The target was an N-acyltransferase protein, or possibly one domain of it. Its binding site combined two helical surfaces with an adjoining loop, a strand and the N-terminus, and the binder was a helical miniprotein of 69 residues.

Target sequence: MFVRLALEEDTDAIIELARMNCEISTPHLTFSPEKVRETVQSYLEYASPTMFVVEHNREVIGLLVATINEYRHADGLYTTSEVIFVKPAYHGSRAAILLVRELIRWSERLGAIEITGGNDNRYKSERTAKFLEHFGFEQVGFFMRRTM

Starting binder sequence: MTKEEKIDEYLELFYRVQLNPEKYKATEAMKDRHEELGFAAYDRNGDLTAEDYERIDDTVAEMIKEAEQ

Predicted starting complex, target first:
Amino acid sequence: MFVRLALEEDTDAIIELARMNCEISTPHLTFSPEKVRETVQSYLEYASPTMFVVEHNREVIGLLVATINEYRHADGLYTTSEVIFVKPAYHGSRAAILLVRELIRWSERLGAIEITGGNDNRYKSERTAKFLEHFGFEQVGFFMRRTM
Amino acid sequence: MTKEEKIDEYLELFYRVQLNPEKYKATEAMKDRHEELGFAAYDRNGDLTAEDYERIDDTVAEMIKEAEQ
């Protein structure tokens, strides 16, 4: 089991992971495989967003999507974890640990001031917060959503 | 606690807590212990090798495959 940058051949696996994530995390939204494909193409062409996958025995079992951002008001850059998703059967395996470790290492290589994320408030269970706190994350606020 | 004992306990808790939580009546203490053992491999002072991780990951994948039968 190891983490790597996503490749073009991962596109269908990434679409499936994104579909699972949409159903679990944002069931009020209509999933678009075409938009995920466009995001993968943007990653491949422009390195934005950045996409990591975790695989085991040539099966892609998890995804991390991240961005590099600049502050509007201060010097430096920060990274944002937009998506961290592992197939539910692999929860409690090393998959999520490996993805978060790679996010941290990647952010360190960039010289990022901080990492922001926890991109899905539906996972604000104590277990999700405890998991990220193990890596030195802290809960610094609330994610707020208003349905229109 | 030996590294082999840590590996065995982690794998047992994965099987009970993640794959069969209702059958084994998974408690918060079992979930906490499973999570703690999972993070032991993140510790830079840990005694697990790359081969140990591959054995763990292969065993987890086999357990998942069997549970999906």

The site centred on target residues Pro88 to Arg101, with Met1 and His56 on one flank and the helix bearing Arg127, Lys130, Phe131, His134 and Phe135 on the other. All structures and effects on binding described here came from a predictive model, and none was measured in the laboratory. Each mutant was made from, and compared with, the best design up to that point, termed the baseline.

## Mutant 1: K31R

Lys31, in binder helix 2, rested against target Arg127. With K31R, predicted binding was essentially unchanged, and lysine was kept. The arginine only grazed Arg127, suggesting that this contact mattered little.

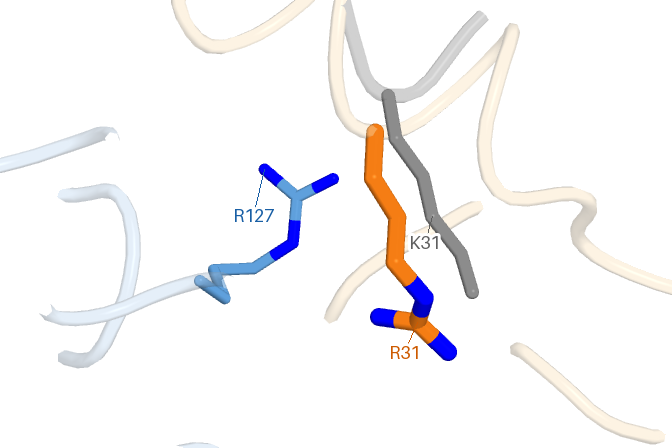
K31R beside target Arg127, with the old side chain in gray, the new one in orange and the target in blue. In every panel, a dashed line is a polar contact in that particular model; some don't hold up in repeat predictions, and the text doesn't count them.

## Mutant 2: Y42S

Tyr42, also in helix 2, lay against target Ile97 and Arg101. Y42S was computed to be favorable and entered the baseline. Serine kept the Ile97 contact and formed hydrogen bonds to target Arg94 and, through the backbone, Arg101, so a small polar residue may have fitted better than the ring. Elsewhere, binder Glu35 lost contact with target Lys130, and binder Arg44 came near Arg101.

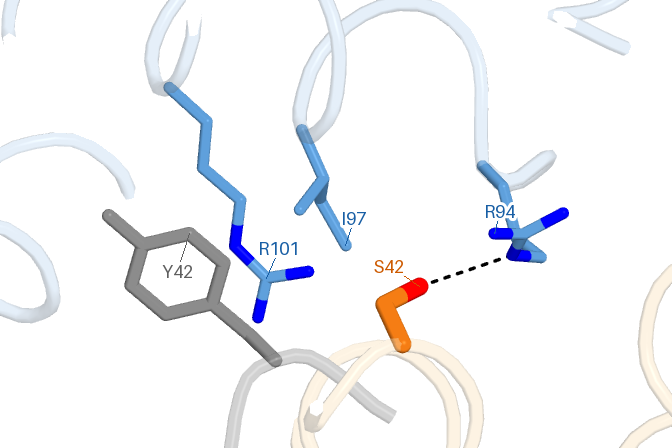
Y42S with target Arg94, Ile97 and Arg101, the old binder superposed on the new pose.

## Mutant 3: D32G/E35K/V60I

Binder Asp32 formed salt bridges with target Arg127 and Lys130, Glu35 paired with Arg127, and Val60 in helix 3 touched target Tyr90. D32G/E35K/V60I greatly underperformed in silico and was dropped. It could not be placed reliably on the target. Removing two acids and adding a lysine opposite a basic patch was a plausible cause, although no substitution was isolated.

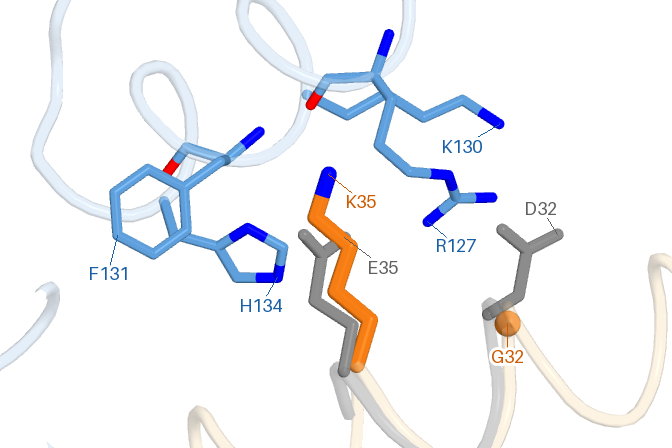
E35K and D32G superposed on the earlier pose, with target Arg127, Lys130, Phe131 and His134.

## Mutant 4: H34Y/Y53F/D57F

Binder His34 hydrogen-bonded to the backbone of target Gly92. In helix 3, Tyr53 leaned on target Arg94, while Asp57 formed a salt bridge with that arginine and contacted target Met1 and His56. H34Y/Y53F/D57F was a far poorer predicted binder and was discarded. Its binding mode was uncertain, and either the lost polar contacts or the added bulk could have been responsible.

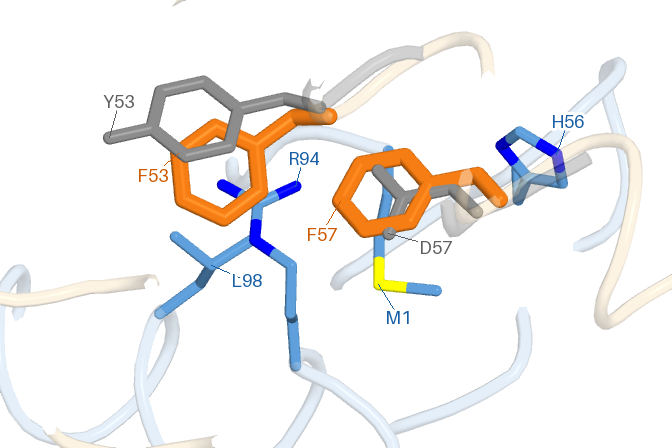
D57F and Y53F superposed on the earlier pose, with target Met1, His56, Arg94 and Leu98.

## Mutant 5: D57V

D57V changed only the aspartate that engaged target Met1, His56 and Arg94. Predicted binding was sharply reduced, so Asp57 stayed. No dependable complex emerged, probably because valine, though similar in size, cannot pair with the charge of Arg94.

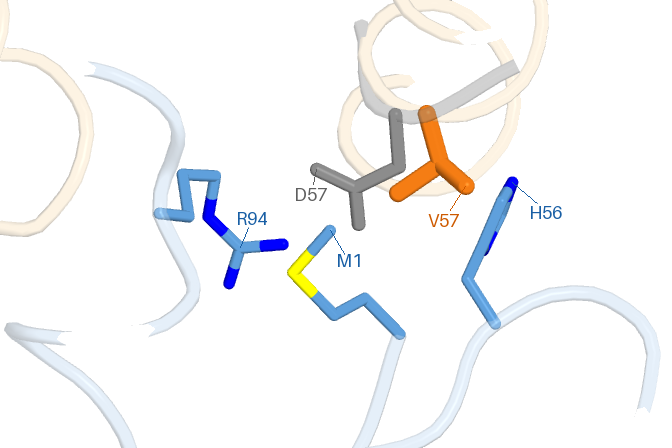
D57V superposed on the earlier pose, with target Met1, His56 and Arg94.

## Mutant 6: G38L

Gly38, in binder helix 2, scarcely reached target Ile97. G38L was predicted to strengthen binding and was carried forward. Leucine nestled against target Gly92, Arg94 and Ile97, presumably filling space that glycine had left empty; it also generally suits a helix better. The gain came even though binder Ser42 lost its hydrogen bond to Arg94.

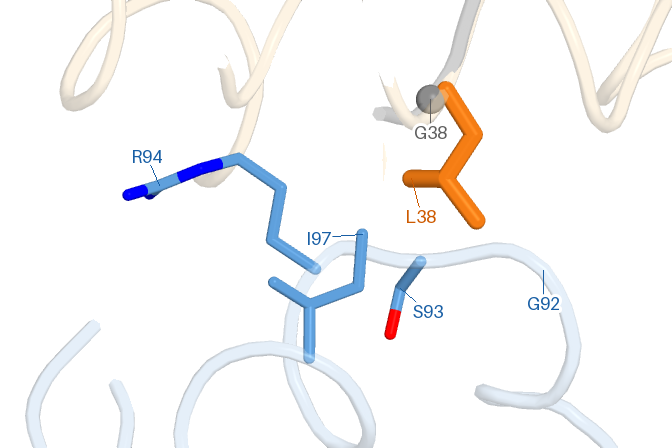
G38L with target Gly92, Ser93, Arg94 and Ile97.

## Mutant 7: I64K

Ile64, in binder helix 3, covered target Ala89 and Tyr90. I64K was computed to be strongly unfavorable and was not retained. Lysine touched the same residues, so the contacts alone gave no explanation, but placing a charge on this largely nonpolar patch may have been costly.

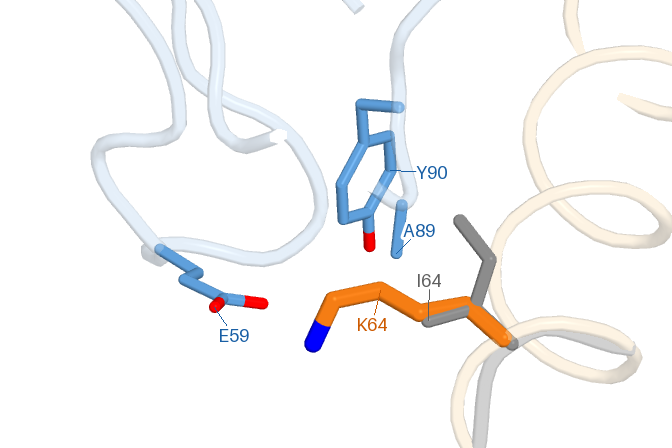
I64K with target Glu59, Ala89 and Tyr90.

## Mutant 8: R44Q

Arg44, in a binder loop, touched target Arg101 and lay near the positive charges of both Arg101 and Arg105. R44Q left predicted binding about the same, and the baseline stood. Glutamine preserved the Arg101 contact without the charge, implying that any repulsion had been minor.

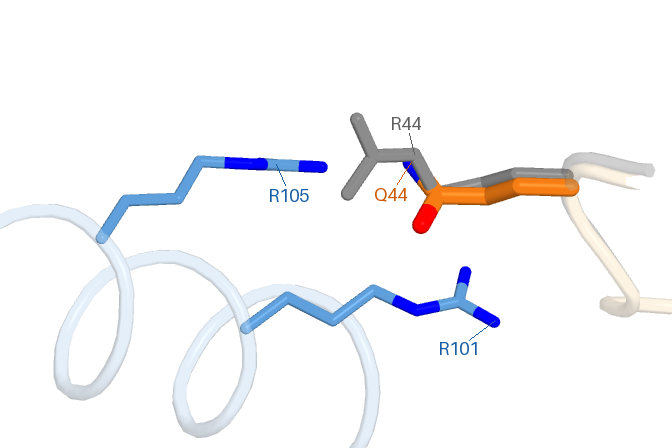
R44Q with target Arg101 and Arg105.

## Mutant 9: E35M/A41I/Y53L

Binder Glu35 formed a salt bridge with target Arg127, Ala41 had no consistent partner on the target, and Tyr53 lay against target Arg94. E35M/A41I/Y53L outperformed the baseline in silico and replaced it. Met35 exchanged the salt bridge for packing against target Lys130, Phe131 and His134, whereas Ile41 still lacked a regular contact and Leu53 remained on Arg94. The new nonpolar packing was a likely contributor, but credit could not be assigned to any one substitution.

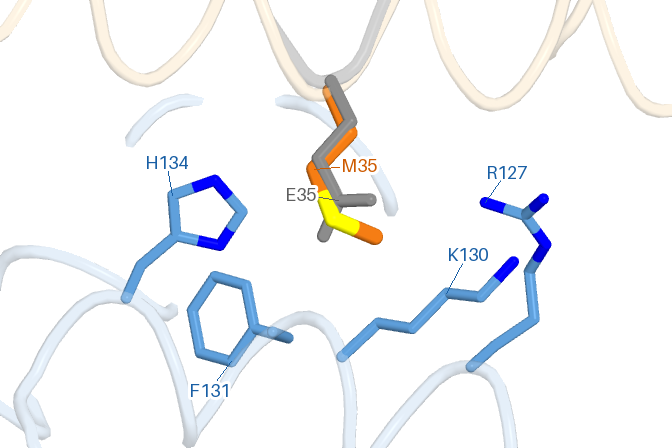
E35M with target Arg127, Lys130, Phe131 and His134.

## Mutant 10: I64M

I64M replaced the binder isoleucine on target Ala89 and Tyr90 with an unbranched nonpolar residue. It was predicted to weaken binding, and isoleucine remained. Methionine had the same partners, leaving the cause unclear, although the more rigid, branched isoleucine may have fitted more snugly.

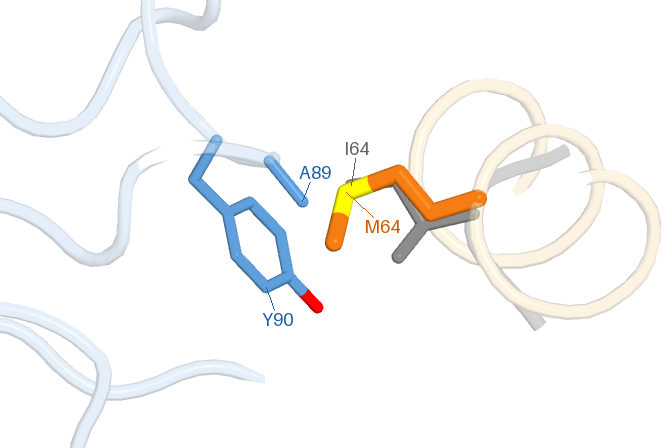
I64M with target Ala89 and Tyr90.

## Mutant 11: L19F/D43L/L53H

In the binder, Leu19 of helix 1 brushed target Ala89, loop residue Asp43 just reached target Arg101, and Leu53 rested on target Arg94. L19F/D43L/L53H was a poorer predicted binder and was set aside. Phe19 stayed marginal, Leu43 met target Ile97 and Arg101, and His53 added a hydrogen bond to Arg94. These gains may have been outweighed by shifts elsewhere, as binder Phe14 left target Ser93 and Ser42 lost its backbone hydrogen bond to Arg101.

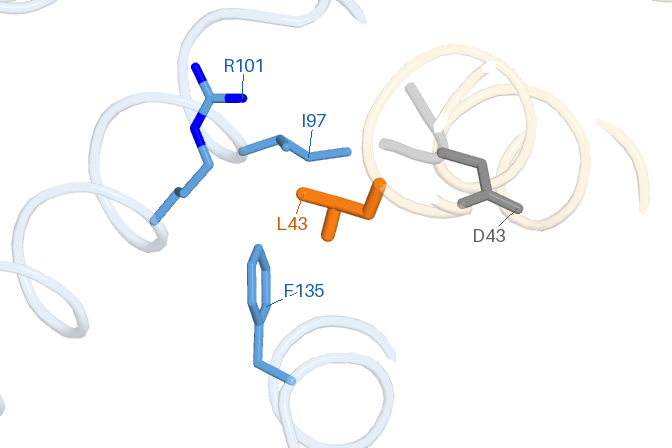
D43L with target Ile97, Arg101 and Phe135.

## Mutant 12: R44L

R44L put a nonpolar residue in place of the binder arginine adjoining target Arg101. The substitution was computed to be roughly neutral and was not adopted. Leucine maintained the contact, again suggesting that charge mattered little here.

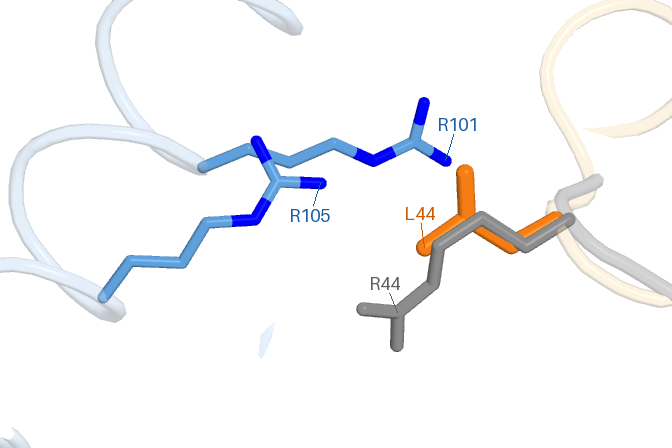
R44L with target Arg101 and Arg105.

## Mutant 13: Y10Q/L38S/A61L

Binder Tyr10, in helix 1, hydrogen-bonded to the backbone of target Gly92. Leu38 sat against target Gly92, Arg94 and Ile97, and Ala61 lightly touched target His56 and Tyr90. With Y10Q/L38S/A61L, predicted binding was greatly reduced, and the baseline was kept. Gln10 lost the hydrogen bond, Ser38 traded its packing for a hydrogen bond to the Gly92 backbone, and Leu61 reached target His56 and Asn57. A cost from removing Leu38 would agree with G38L, though the other substitutions may have contributed.

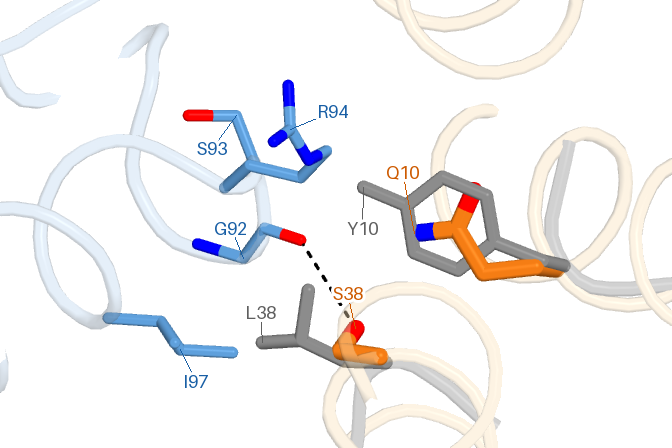
L38S and Y10Q with target Gly92, Ser93, Arg94 and Ile97.

## Mutant 14: M35L

Binder Met35 lay across target Lys130, Phe131 and His134. M35L performed on a par with the baseline in silico, so methionine stayed. Leucine reached the same residues, suggesting that either nonpolar side chain could serve this surface.

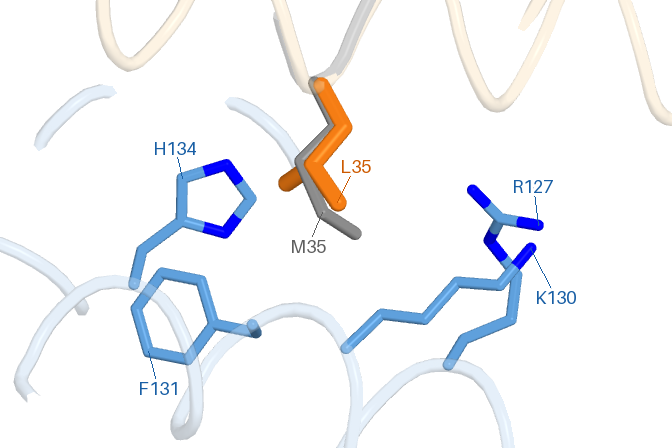
M35L with target Arg127, Lys130, Phe131 and His134.

## Mutant 15: E28Q

Glu28, in binder helix 2, formed a salt bridge with target Arg127. Predicted binding was effectively unchanged by E28Q, which was not carried forward. Gln28 made no lasting contact, and binder Asp32 also lost its salt bridges to target Arg127 and Lys130. These ion pairs thus seemed dispensable in this background, perhaps because water competes for surface charges.

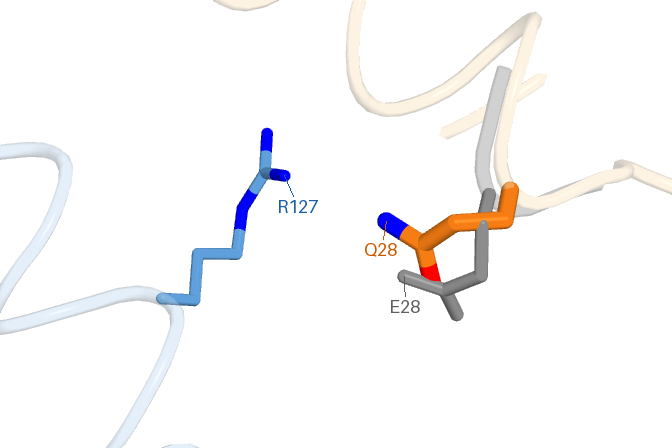
E28Q with target Arg127.

## Mutant 16: D57K

D57K reversed the charge of the binder aspartate that paired with target Arg94 and contacted Met1 and His56. It was computed to be highly unfavorable and was rejected. Lysine touched only His56, while binder Asp58 lost its hydrogen bond to His56 and binder Val60 parted from target Tyr90. Loss of the salt bridge, possibly compounded by repulsion, appeared to loosen helix 3 from the target.

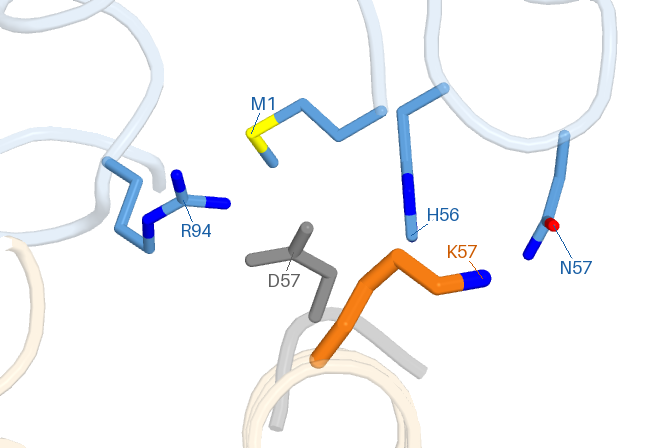
D57K with target Met1, His56, Asn57 and Arg94.

## Mutant 17: R44K

R44K conserved the positive charge of the binder residue resting on target Arg101. The mutant was a comparable predicted binder, and arginine was retained. Lysine still touched Arg101, with its charge now near target Arg105, consistent with a tolerant position.

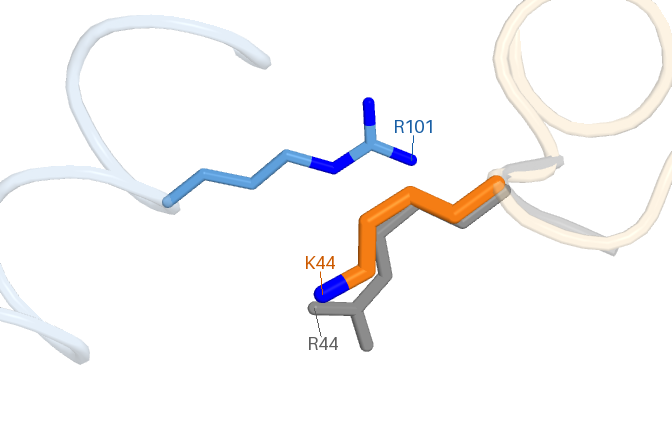
R44K with target Arg101.

## Mutant 18: D57I

D57I introduced a branched nonpolar residue where the binder aspartate met target Met1, His56 and Arg94. It underperformed by a wide margin in silico and was not kept. Isoleucine contacted Met1 and His56 but not Arg94, and binder Asp58 and Val60 again lost their links to target His56 and Tyr90. Packing apparently could not replace the carboxylate.

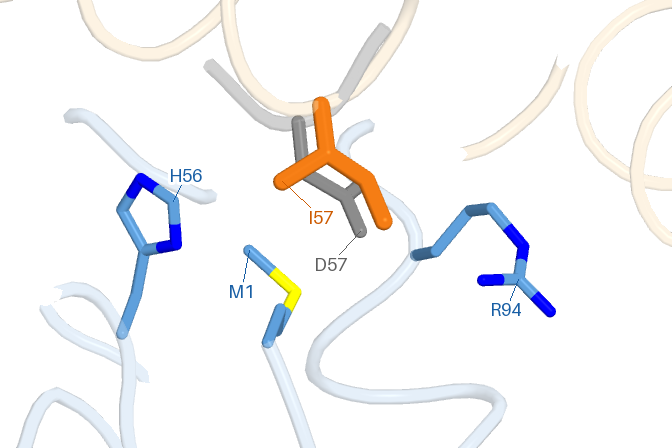
D57I with target Met1, His56 and Arg94.

## The resulting design and the target's preferences

The best design overall carried E35M/G38L/A41I/Y42S/Y53L and was a far better predicted binder than the start, with a confidently modelled interface.

Final binder sequence: MTKEEKIDEYLELFYRVQLNPEKYKATEAMKDRHMELLFAISDRNGDLTAEDLERIDDTVAEMIKEAEQ

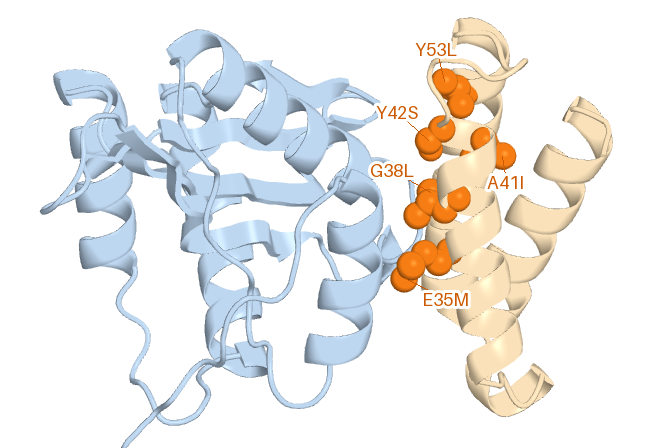
The final complex, with the target in pale blue, the binder in pale orange and side chains that differ from the start as orange spheres.

The predictions favored a largely nonpolar interface anchored by binder Asp57 against target Arg94; valine, isoleucine and lysine there were all heavily penalized. They also favored isoleucine at binder position 64, over target Ala89 and Tyr90, where methionine was poorer and lysine much poorer. In helix 2, they preferred leucine to glycine at position 38 and a small serine to tyrosine at 42, both beside target Ile97, and accepted methionine or leucine at 35 against target Phe131 and its neighbours.

Binder Tyr10, Phe14, Gln18 and His34 lined the target segment from Pro88 to Ser93, Phe39 covered target Ile97, Phe131, His134 and Phe135, and Leu53, Asp58 and Val60 completed the helix 3 face, but none was varied alone. Binder positions 28, 31 and 44 tolerated the substitutions tried, whereas the mutant that removed the acids at both 32 and 35 and added a lysine fared badly. Overall, the predictions favored preserving the Asp57 salt bridge, filling the space beside target Gly92 and Ile97, and keeping positive charge away from binder positions 57 and 64.